# Mutating a minibinder against an anti-sigma factor antagonist

The target was an anti-sigma factor antagonist from Spirochaetota.

Target sequence: MNYQIELIRTGGVISKDAPYQPFVYKLLLGGNFVMEISEDFTHLLTTFIKGGVRKLILDLAELKYIDSTGIGILINLTKLMRAQGGDMVMYNVTPKITEVFSLVKLHDFIQIFKSEKQAFEYLSTLTK

Starting minibinder: MSDSEIIEKVLKPIVKEIVDLLKKAHEEGVDLDGYDFRFKQDFEYVEDGDSLEIDLDIKVEIEDGHATFNVEEKNSGEKFILERDLN

Computed backbone of the complex, before any changes:
């Protein structure tokens, strides 16, 4: 299964003297996030975070299932993002996945937004 | 400067930053073939009397450390193909 990684930057003004602005990254996470876990997925995101990724939106519209190992990965990646001054947030959480997240109170740790726009607006307030 | 020349000018540093990110993951041993990468960026470019709204849609195809960038600028419909080596 291929994971879709969409890197999005919207709005603003760029001039010949303006430095490049960091991207807000969007990851479409789909399928069953329970395979005893793609080491490549964790490795990719960890490498991106160490390489300067600071702002990540998880789009969960196509997520079918997630277990405690998958939830642990999301928590660890969020901690790594915050240690670098960034954040990882979610949107498009289906009712089934919301039930799983509620059992472990994940929404108390990772912010869930009602829209992509709200998630982008939040992440745009971060200084890094 | 023509709109096409402006688009090519701003595209170079954007592609470089994407390559730097992907190259780091490739050097760490990540199998990039398992991922579909798409980069979207819209902004206004301003330089000495030139002003252009740019809306980029960049699809990246990766095979064995070779990256092909299929770029469309959505406002003009202009398309670019760039290739970079991640090795």
């Amino acid at each position: 299964m291929n994971y879709q990684i969409e890197l999005i930057r919207t709005g603003g003004v760029i001039s010949k003297d303006a430095p490049y602005q960091p991207f807000v990254y969007k990851l479409l996470l789909g399928g069953n996030f329970v395979m005893e876990i793609s080491e490549d997925f964790t490795h990719l995101l960890t490498t991106f975070i160490k390489g300067g990724v600071r702002k990540l939106i998880l789009d969960l519209a196509e997520l079918k299932y997630i277990d405690s190992t998958g939830i642990g990965i999301l928590i660890n990646l969020t901690k790594l993002m915050r240690a670098q001054g960034g954040d990882m947030v979610m949107y498009n959480v289906t009712p089934k996945i919301t039930e799983v997240f509620s059992l472990v109170k994940l929404h108390d740790f990772i912010q869930i937004f009602k829209s992509e726009k709200q998630a982008f607006e939040y992440l745009s307030t971060l200084t890094k | 400067m023509s709109d096409s020349e402006i688009i090519e000018k701003v595209l170079k540093p954007i592609v470089k930053e994407i390559v730097d990110l992907l190259k780091k993951a490739h050097e760490e041993g990540v199998d990039l073939d398992g991922y579909d990468f798409r980069f979207k960026q819209d902004f206004e470019y301003v330089e000495d009397g030139d002003s252009l709204e740019i809306d980029l849609d960049i699809k990246v195809e990766i095979e064995d450390g070779h990256a092909t960038f299929n770029v469309e600028e959505k406002n003009s419909g202009e398309k670019f193909i760039l290739e970079r080596d991640l090795n």

Every structure and binding effect described here was computed, and none was measured.

## The binder's strand and helix

Round 1 made Y35L in the binder's first strand, and predicted binding was essentially unchanged. Tyr35 had rested against the target's Tyr3, Ile5 and Leu44 and hydrogen-bonded to the backbone of its Asp40 and Phe41. Leucine kept only the Tyr3 contact, and nearby hydrogen bonds to the target's Asn2 and Tyr3 disappeared. These losses apparently cost little, but with no gain, the starting design stayed.

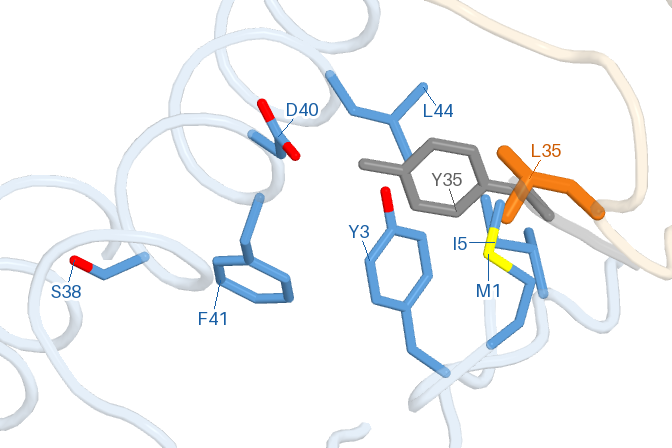
Y35L near target Tyr3, Ile5 and Leu44, with the old side chain gray, the new one orange and target residues blue. In every panel, a dashed line is a polar contact in that particular model; the discussion ignores those that don't recur across predictions.

Round 2 paired Y35F with Q41R and ranked worse. Lacking a hydroxyl, Phe35 lost the hydrogen bonds to the target's backbone. Arg41 reached the target's Tyr20, but it also put a positive charge beside the target's Arg9, where glutamine had been neutral. Repulsion is a plausible cause, though either mutation could have contributed.

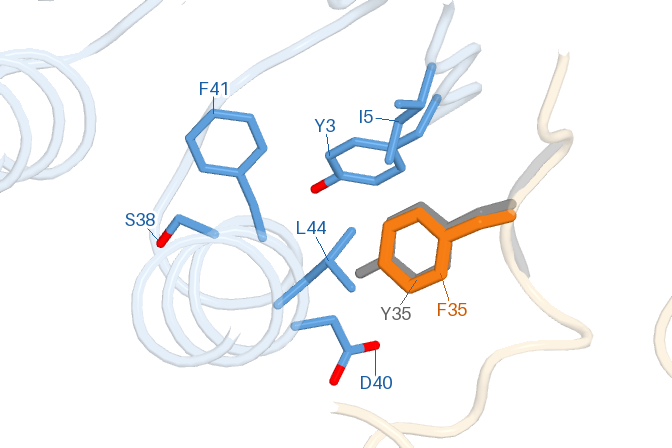
Y35F beside target Tyr3, Asp40, Phe41 and Leu44.

In round 3, E17K, L32Y, F37I and F43Y together reduced predicted binding. The binder's Glu17 had hydrogen-bonded to target Tyr20, Phe37 had lain against target Ile5 and Phe48, and Phe43 had met target Ile14. The mutant could not be placed reliably, so there were no new contacts to explain the loss.

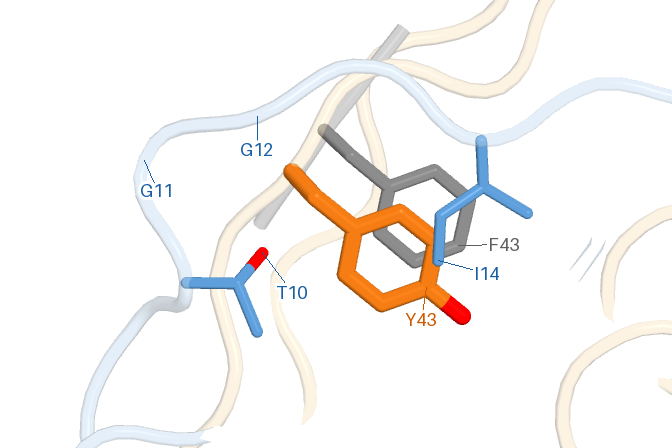
F43Y beside target Gly12 and Ile14.

With L21F and Q41F in round 4, predicted affinity fell sharply. Leu21, on the binder's helix, had nestled against the target's Tyr25 and Phe48, while Gln41 had lain along the target's Arg9 and Phe23. Rigid rings may have fitted poorly at either site, but the modelled complex was too uncertain to tell.

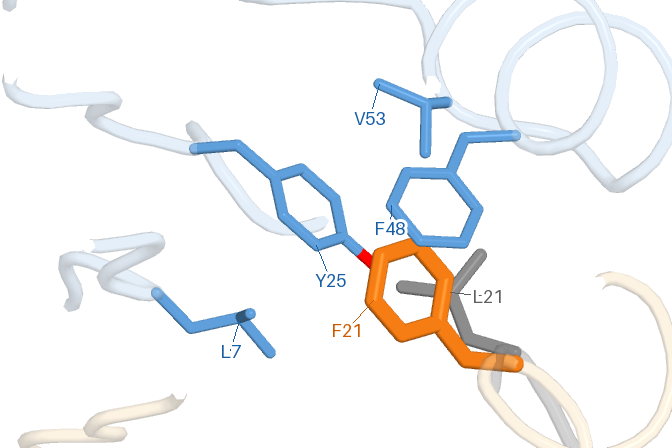
L21F among target Leu7, Tyr25, Phe48 and Val53.

Round 5 combined A25S, L32A, F37V and D48E, and ranked far worse. The binder's Ala25 and Phe37 had both touched target Phe48, so a polar serine and a smaller valine may have left that ring poorly covered. No dependable binding arrangement emerged to confirm this.

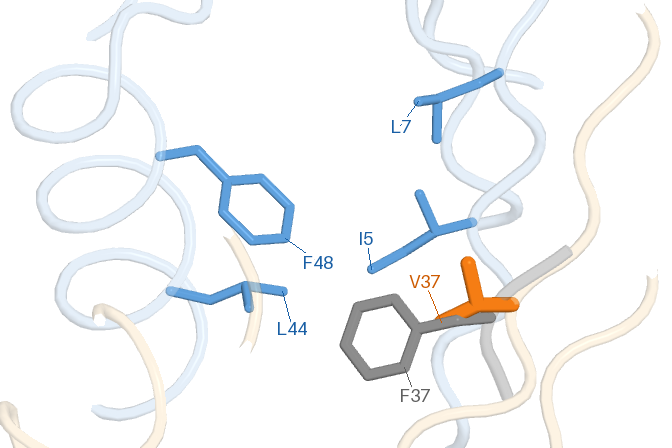
F37V near target Ile5, Leu7, Leu44 and Phe48.

The round 6 set, E28M, F37L, R38L and F43V, was predicted to be damaging. The binder's Leu37 still met target Ile5 but fell short of Phe48, and Met28 gave up the contact with target Thr47. Leu38 preserved the backbone hydrogen bonds to target Ile5 and Leu7, although others vanished on either side along the strand. Thinner packing and frayed strand pairing could both have mattered.

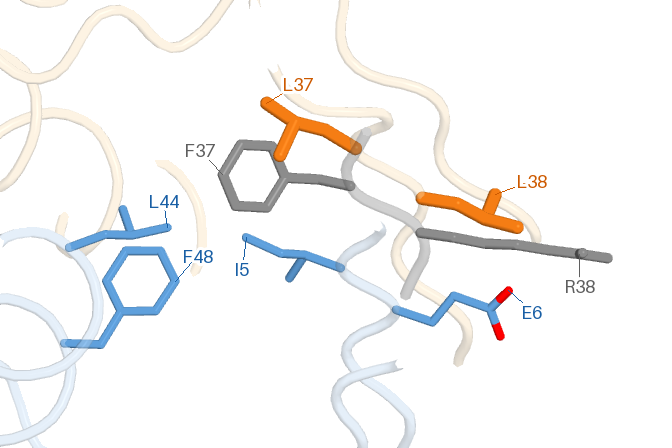
R38L and F37L beside target Ile5, Glu6 and Phe48.

Round 7 introduced E17K, L21F, D33S and F39W, and predicted binding was weaker. The binder's Phe39 had sat against target Leu7, and tryptophan added bulk there while position 21 also grew and position 17 reversed its charge. Without a trustworthy model of the complex, the cause remained open. The starting design was still the best design so far.

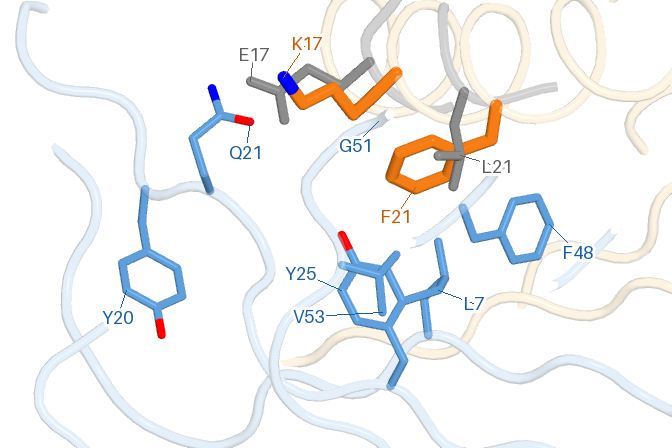
L21F and E17K near target Tyr20, Tyr25 and Phe48.

## Around the target's Leu7, Arg9 and Phe23

Round 8 made F39I alone, and predicted binding improved. Where phenylalanine had touched only the target's Leu7, isoleucine also touched its Phe23. The binder's helix gained contacts too: Pro13 and Ile14 with target Tyr20, and Ile18 with target Phe23. Isoleucine is compact and well suited to strands, and it may have let the helix settle closer. F39I was carried forward.

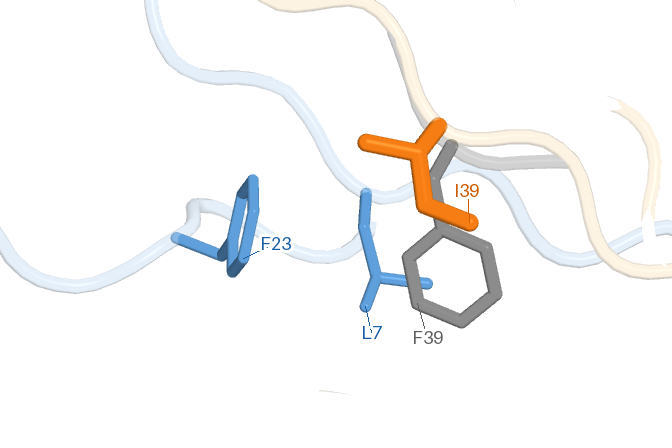
F39I beside target Leu7 and Phe23.

In round 9, I6L and Q41D raised predicted affinity. The binder's position 6 made no lasting target contact before or after. Gln41 had hydrogen-bonded to target Arg9, whereas Asp41 formed a salt bridge with it and also touched target Phe23. Pairing opposite charges is the likelier explanation, although Q41D was not tested alone. Both mutations were kept.

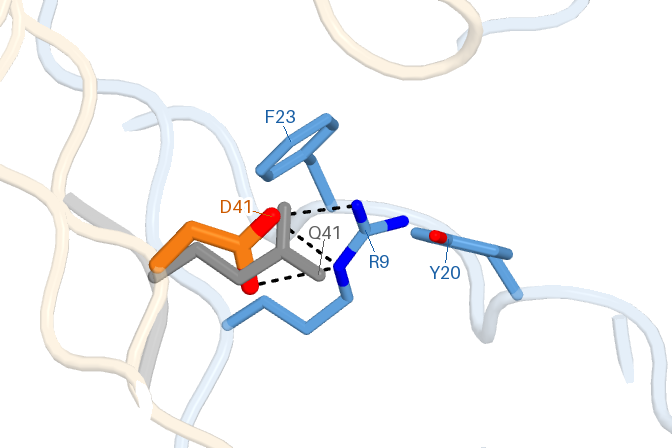
Q41D near target Arg9, Tyr20 and Phe23.

## Along the paired strands and the neighboring helix

Round 10 brought P13E, D20E, D36N and T68V, a combination predicted to be advantageous. The contacts did not show why. The binder's Asn36 held the same backbone hydrogen bonds to target Tyr3 and Ile5 as aspartate had, Glu13 only grazed target Tyr20, and the other mutated sites stayed out of contact. All four mutations became part of the best design so far.

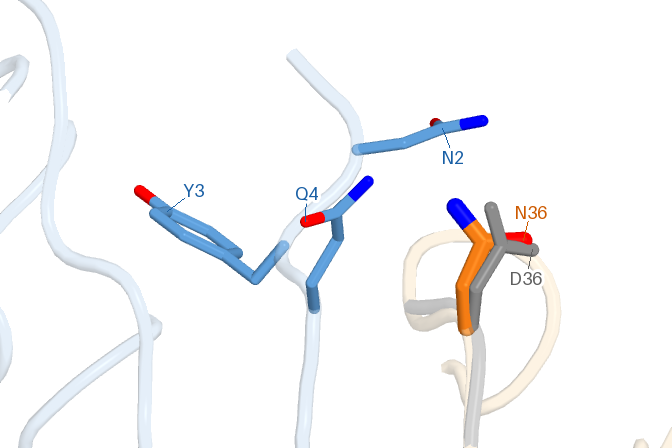
D36N beside target Asn2, Tyr3 and Gln4.

K24I, Y35E, R38Q and D41S followed in round 11, and predicted binding was reduced. Glu35 lost tyrosine's hold on the target's Tyr3, Ile5 and Leu44, a largely nonpolar patch that offers little to a charged group. Ser41 traded the salt bridge with target Arg9 for a hydrogen bond to its backbone. Either loss could have been responsible, and the set was dropped.

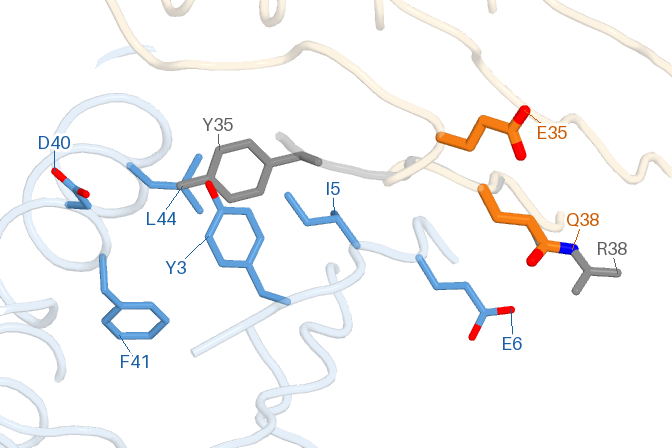
R38Q and Y35E near target Tyr3, Ile5, Glu6 and Leu44.

Round 12 tested E44R, which was predicted to be tolerated, with no real gain. The binder's residue 44 bonded to target Gly12 and Ile14 through its backbone both before and after, which probably explains why reversing its charge mattered so little. Contacts from the binder's Glu47 and Asp48 to target Lys16 disappeared at no evident cost. Glu44 stayed.

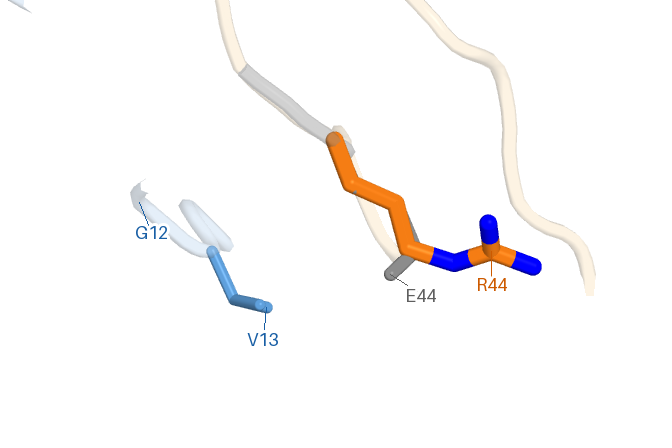
E44R beside target Gly12 and Val13.

With E17L in round 13, predicted binding became much weaker. In the best design so far, Glu17 reached from the helix to form a salt bridge with target Arg9 and lean on target Phe23. Leucine did neither and touched target Tyr20 instead. Because this mutation stood alone, it suggested that a nonpolar contact was a poor substitute for an acidic partner to Arg9.

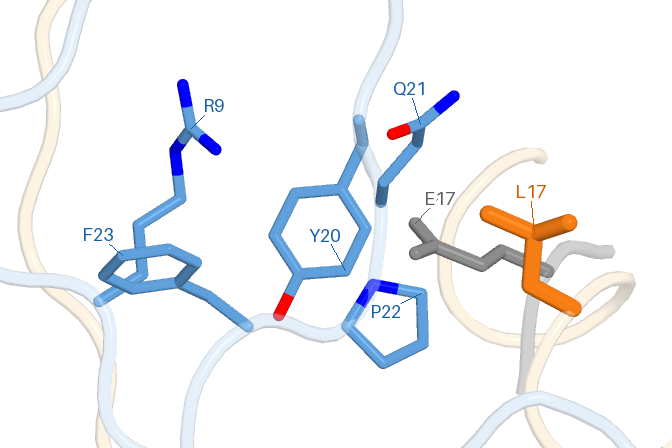
E17L near target Arg9, Tyr20 and Phe23.

Round 14 paired Y35L with F69L and left predicted binding about the same. Leu35 retained contact with the target's Ile5 and Leu44, while binder position 69 stayed off the interface. The binder's Glu17 lost its salt bridge to target Arg9, but Glu13 formed one, perhaps compensating. Neither mutation was kept.

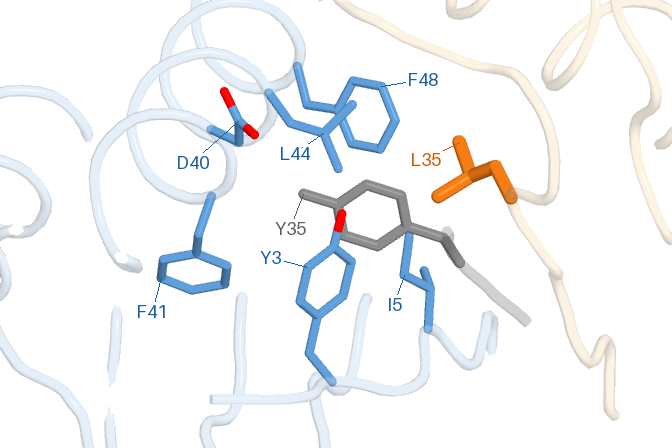
Y35L among target Tyr3, Ile5, Leu44 and Phe48.

D41F, alone in round 15, was predicted to be severely damaging. The ring spread across the target's Arg9, Ile14, Tyr20 and Phe23, a broader surface than aspartate had covered, but it could not form the salt bridge to Arg9. Charge pairing appeared to be worth more here than extra packing, and Asp41 stayed.

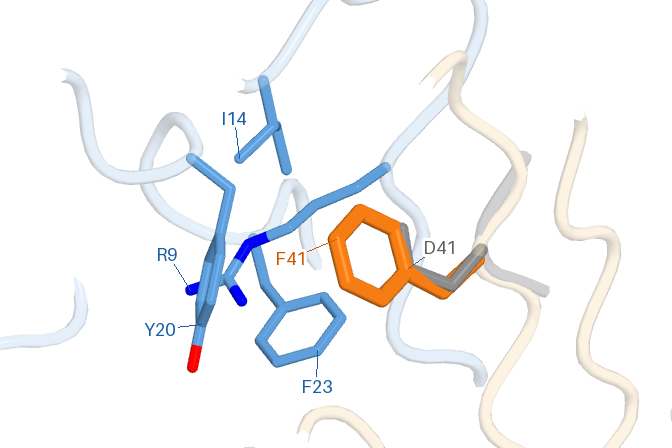
D41F among target Arg9, Ile14, Tyr20 and Phe23.

Round 16 combined Y35F, N36L, D41Q and Y45S, and predicted affinity fell steeply. The binder shifted on the target. Leu36 no longer made backbone hydrogen bonds to target Tyr3 and Ile5, Ser45 lost tyrosine's contacts with target Ile14 and Ser15, and neither Gln41 nor Glu17 formed a salt bridge with target Arg9. The disruption was too widespread to assign to one mutation.

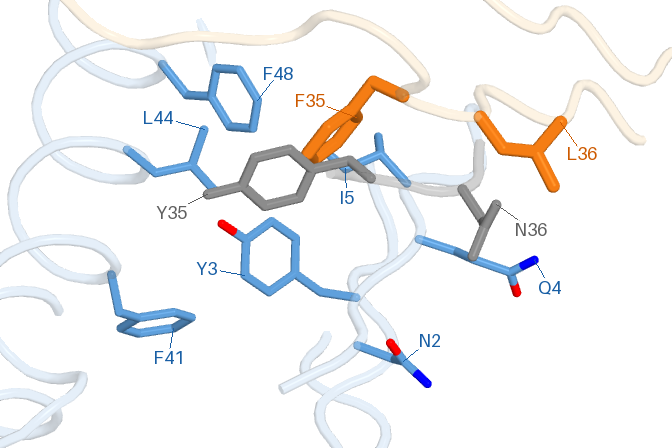
Y35F and N36L near target Tyr3, Gln4, Ile5 and Leu44.

## Where the binder's helix meets the target's helix

In round 17, K24L left predicted binding essentially unchanged. Lys24 had lain against the target's Lys50 and Gly51, whereas leucine met its Thr47 and Lys50, and the binder's Glu28 gained a salt bridge to Lys50. The site seemed to accept a hydrocarbon chain with or without a charge at its tip. Lys24 was retained.

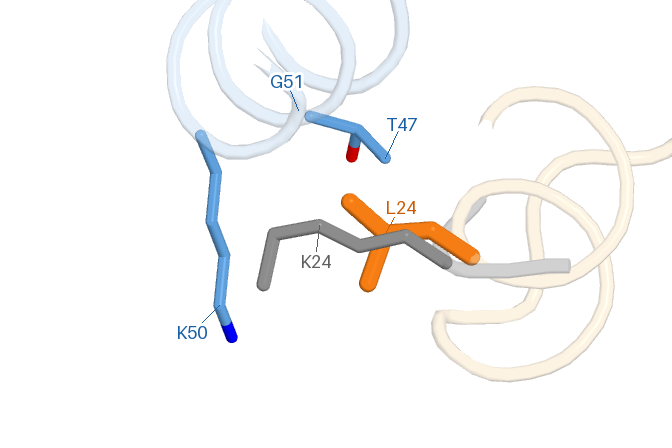
K24L beside target Thr47, Lys50 and Gly51.

Round 18 made V10R, L21F, D41K and F43I, and the design ranked far worse. The binder's Leu21 had fitted among target Tyr25, Phe48 and Val53, and Asp41 had paired with target Arg9. Crowding at the first site and charge repulsion at the second are reasonable suspects, but the mutant's position on the target was too uncertain to check.

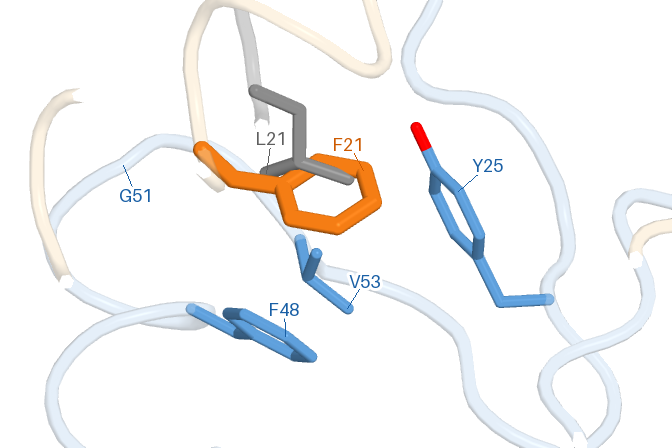
L21F near target Tyr25, Phe48, Gly51 and Val53.

L21A and R38K in round 19 weakened predicted binding. Ala21 lost leucine's contacts with the target's Tyr25, Phe48 and Val53, and the binder's nearby Lys24 let go of target Lys50 and Gly51. Lys38 kept the backbone hydrogen bonds to target Ile5 and Leu7, so the missing leucine was the more probable cause. Both mutations were discarded.

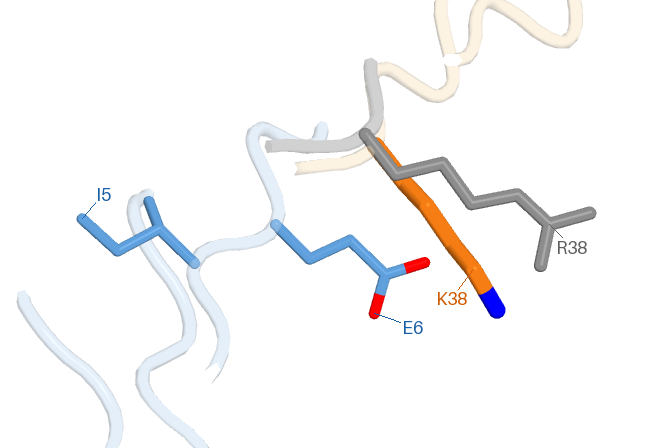
R38K beside target Ile5 and Glu6.

## The whole interface

The best design overall came from round 10 and carried I6L, P13E, D20E, D36N, F39I, Q41D and T68V. It ranked far better than the start, and its interface was modelled with confidence.

Final minibinder: MSDSELIEKVLKEIVKEIVELLKKAHEEGVDLDGYNFRIKDDFEYVEDGDSLEIDLDIKVEIEDGHAVFNVEEKNSGEKFILERDLN

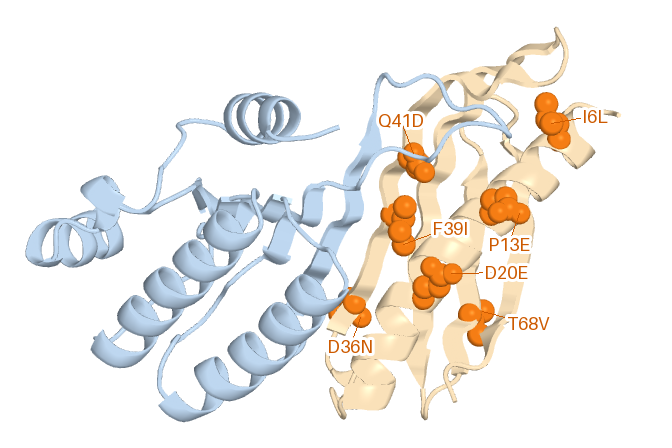
The final complex, with the target pale blue, the binder pale orange and side chains that differ from the start as orange spheres.

The predictions favored a binder whose residues 34 to 46 paired backbone to backbone with the target from Tyr3 to Ile14, with a helix lying alongside. The clearest side-chain preference was for negative charge around the target's Arg9, supplied by the binder's Glu17 and Asp41. Replacing either alone with a nonpolar residue greatly reduced predicted binding, and every combination with a positive charge at either position ranked worse.

Among the binder's nonpolar positions, fit seemed to count for more than size. Isoleucine was favored over phenylalanine at 39, against target Leu7 and Phe23. Leucine at 21 and phenylalanine at 37, both touching target Phe48, looked worth preserving, although their replacements were only tried alongside other mutations. Position 35 accepted tyrosine or leucine, while phenylalanine and glutamate appeared there only in combinations that ranked worse. Position 24 tolerated leucine, and position 44 a charge reversal.

For this target, then, the predictions favored intact strand pairing, acidic partners for its Arg9 and closely fitted nonpolar side chains. They argued against removing the binder's negative charge at 17 or 41, enlarging or shrinking Leu21, trimming Phe37, or placing a bulky ring at 39.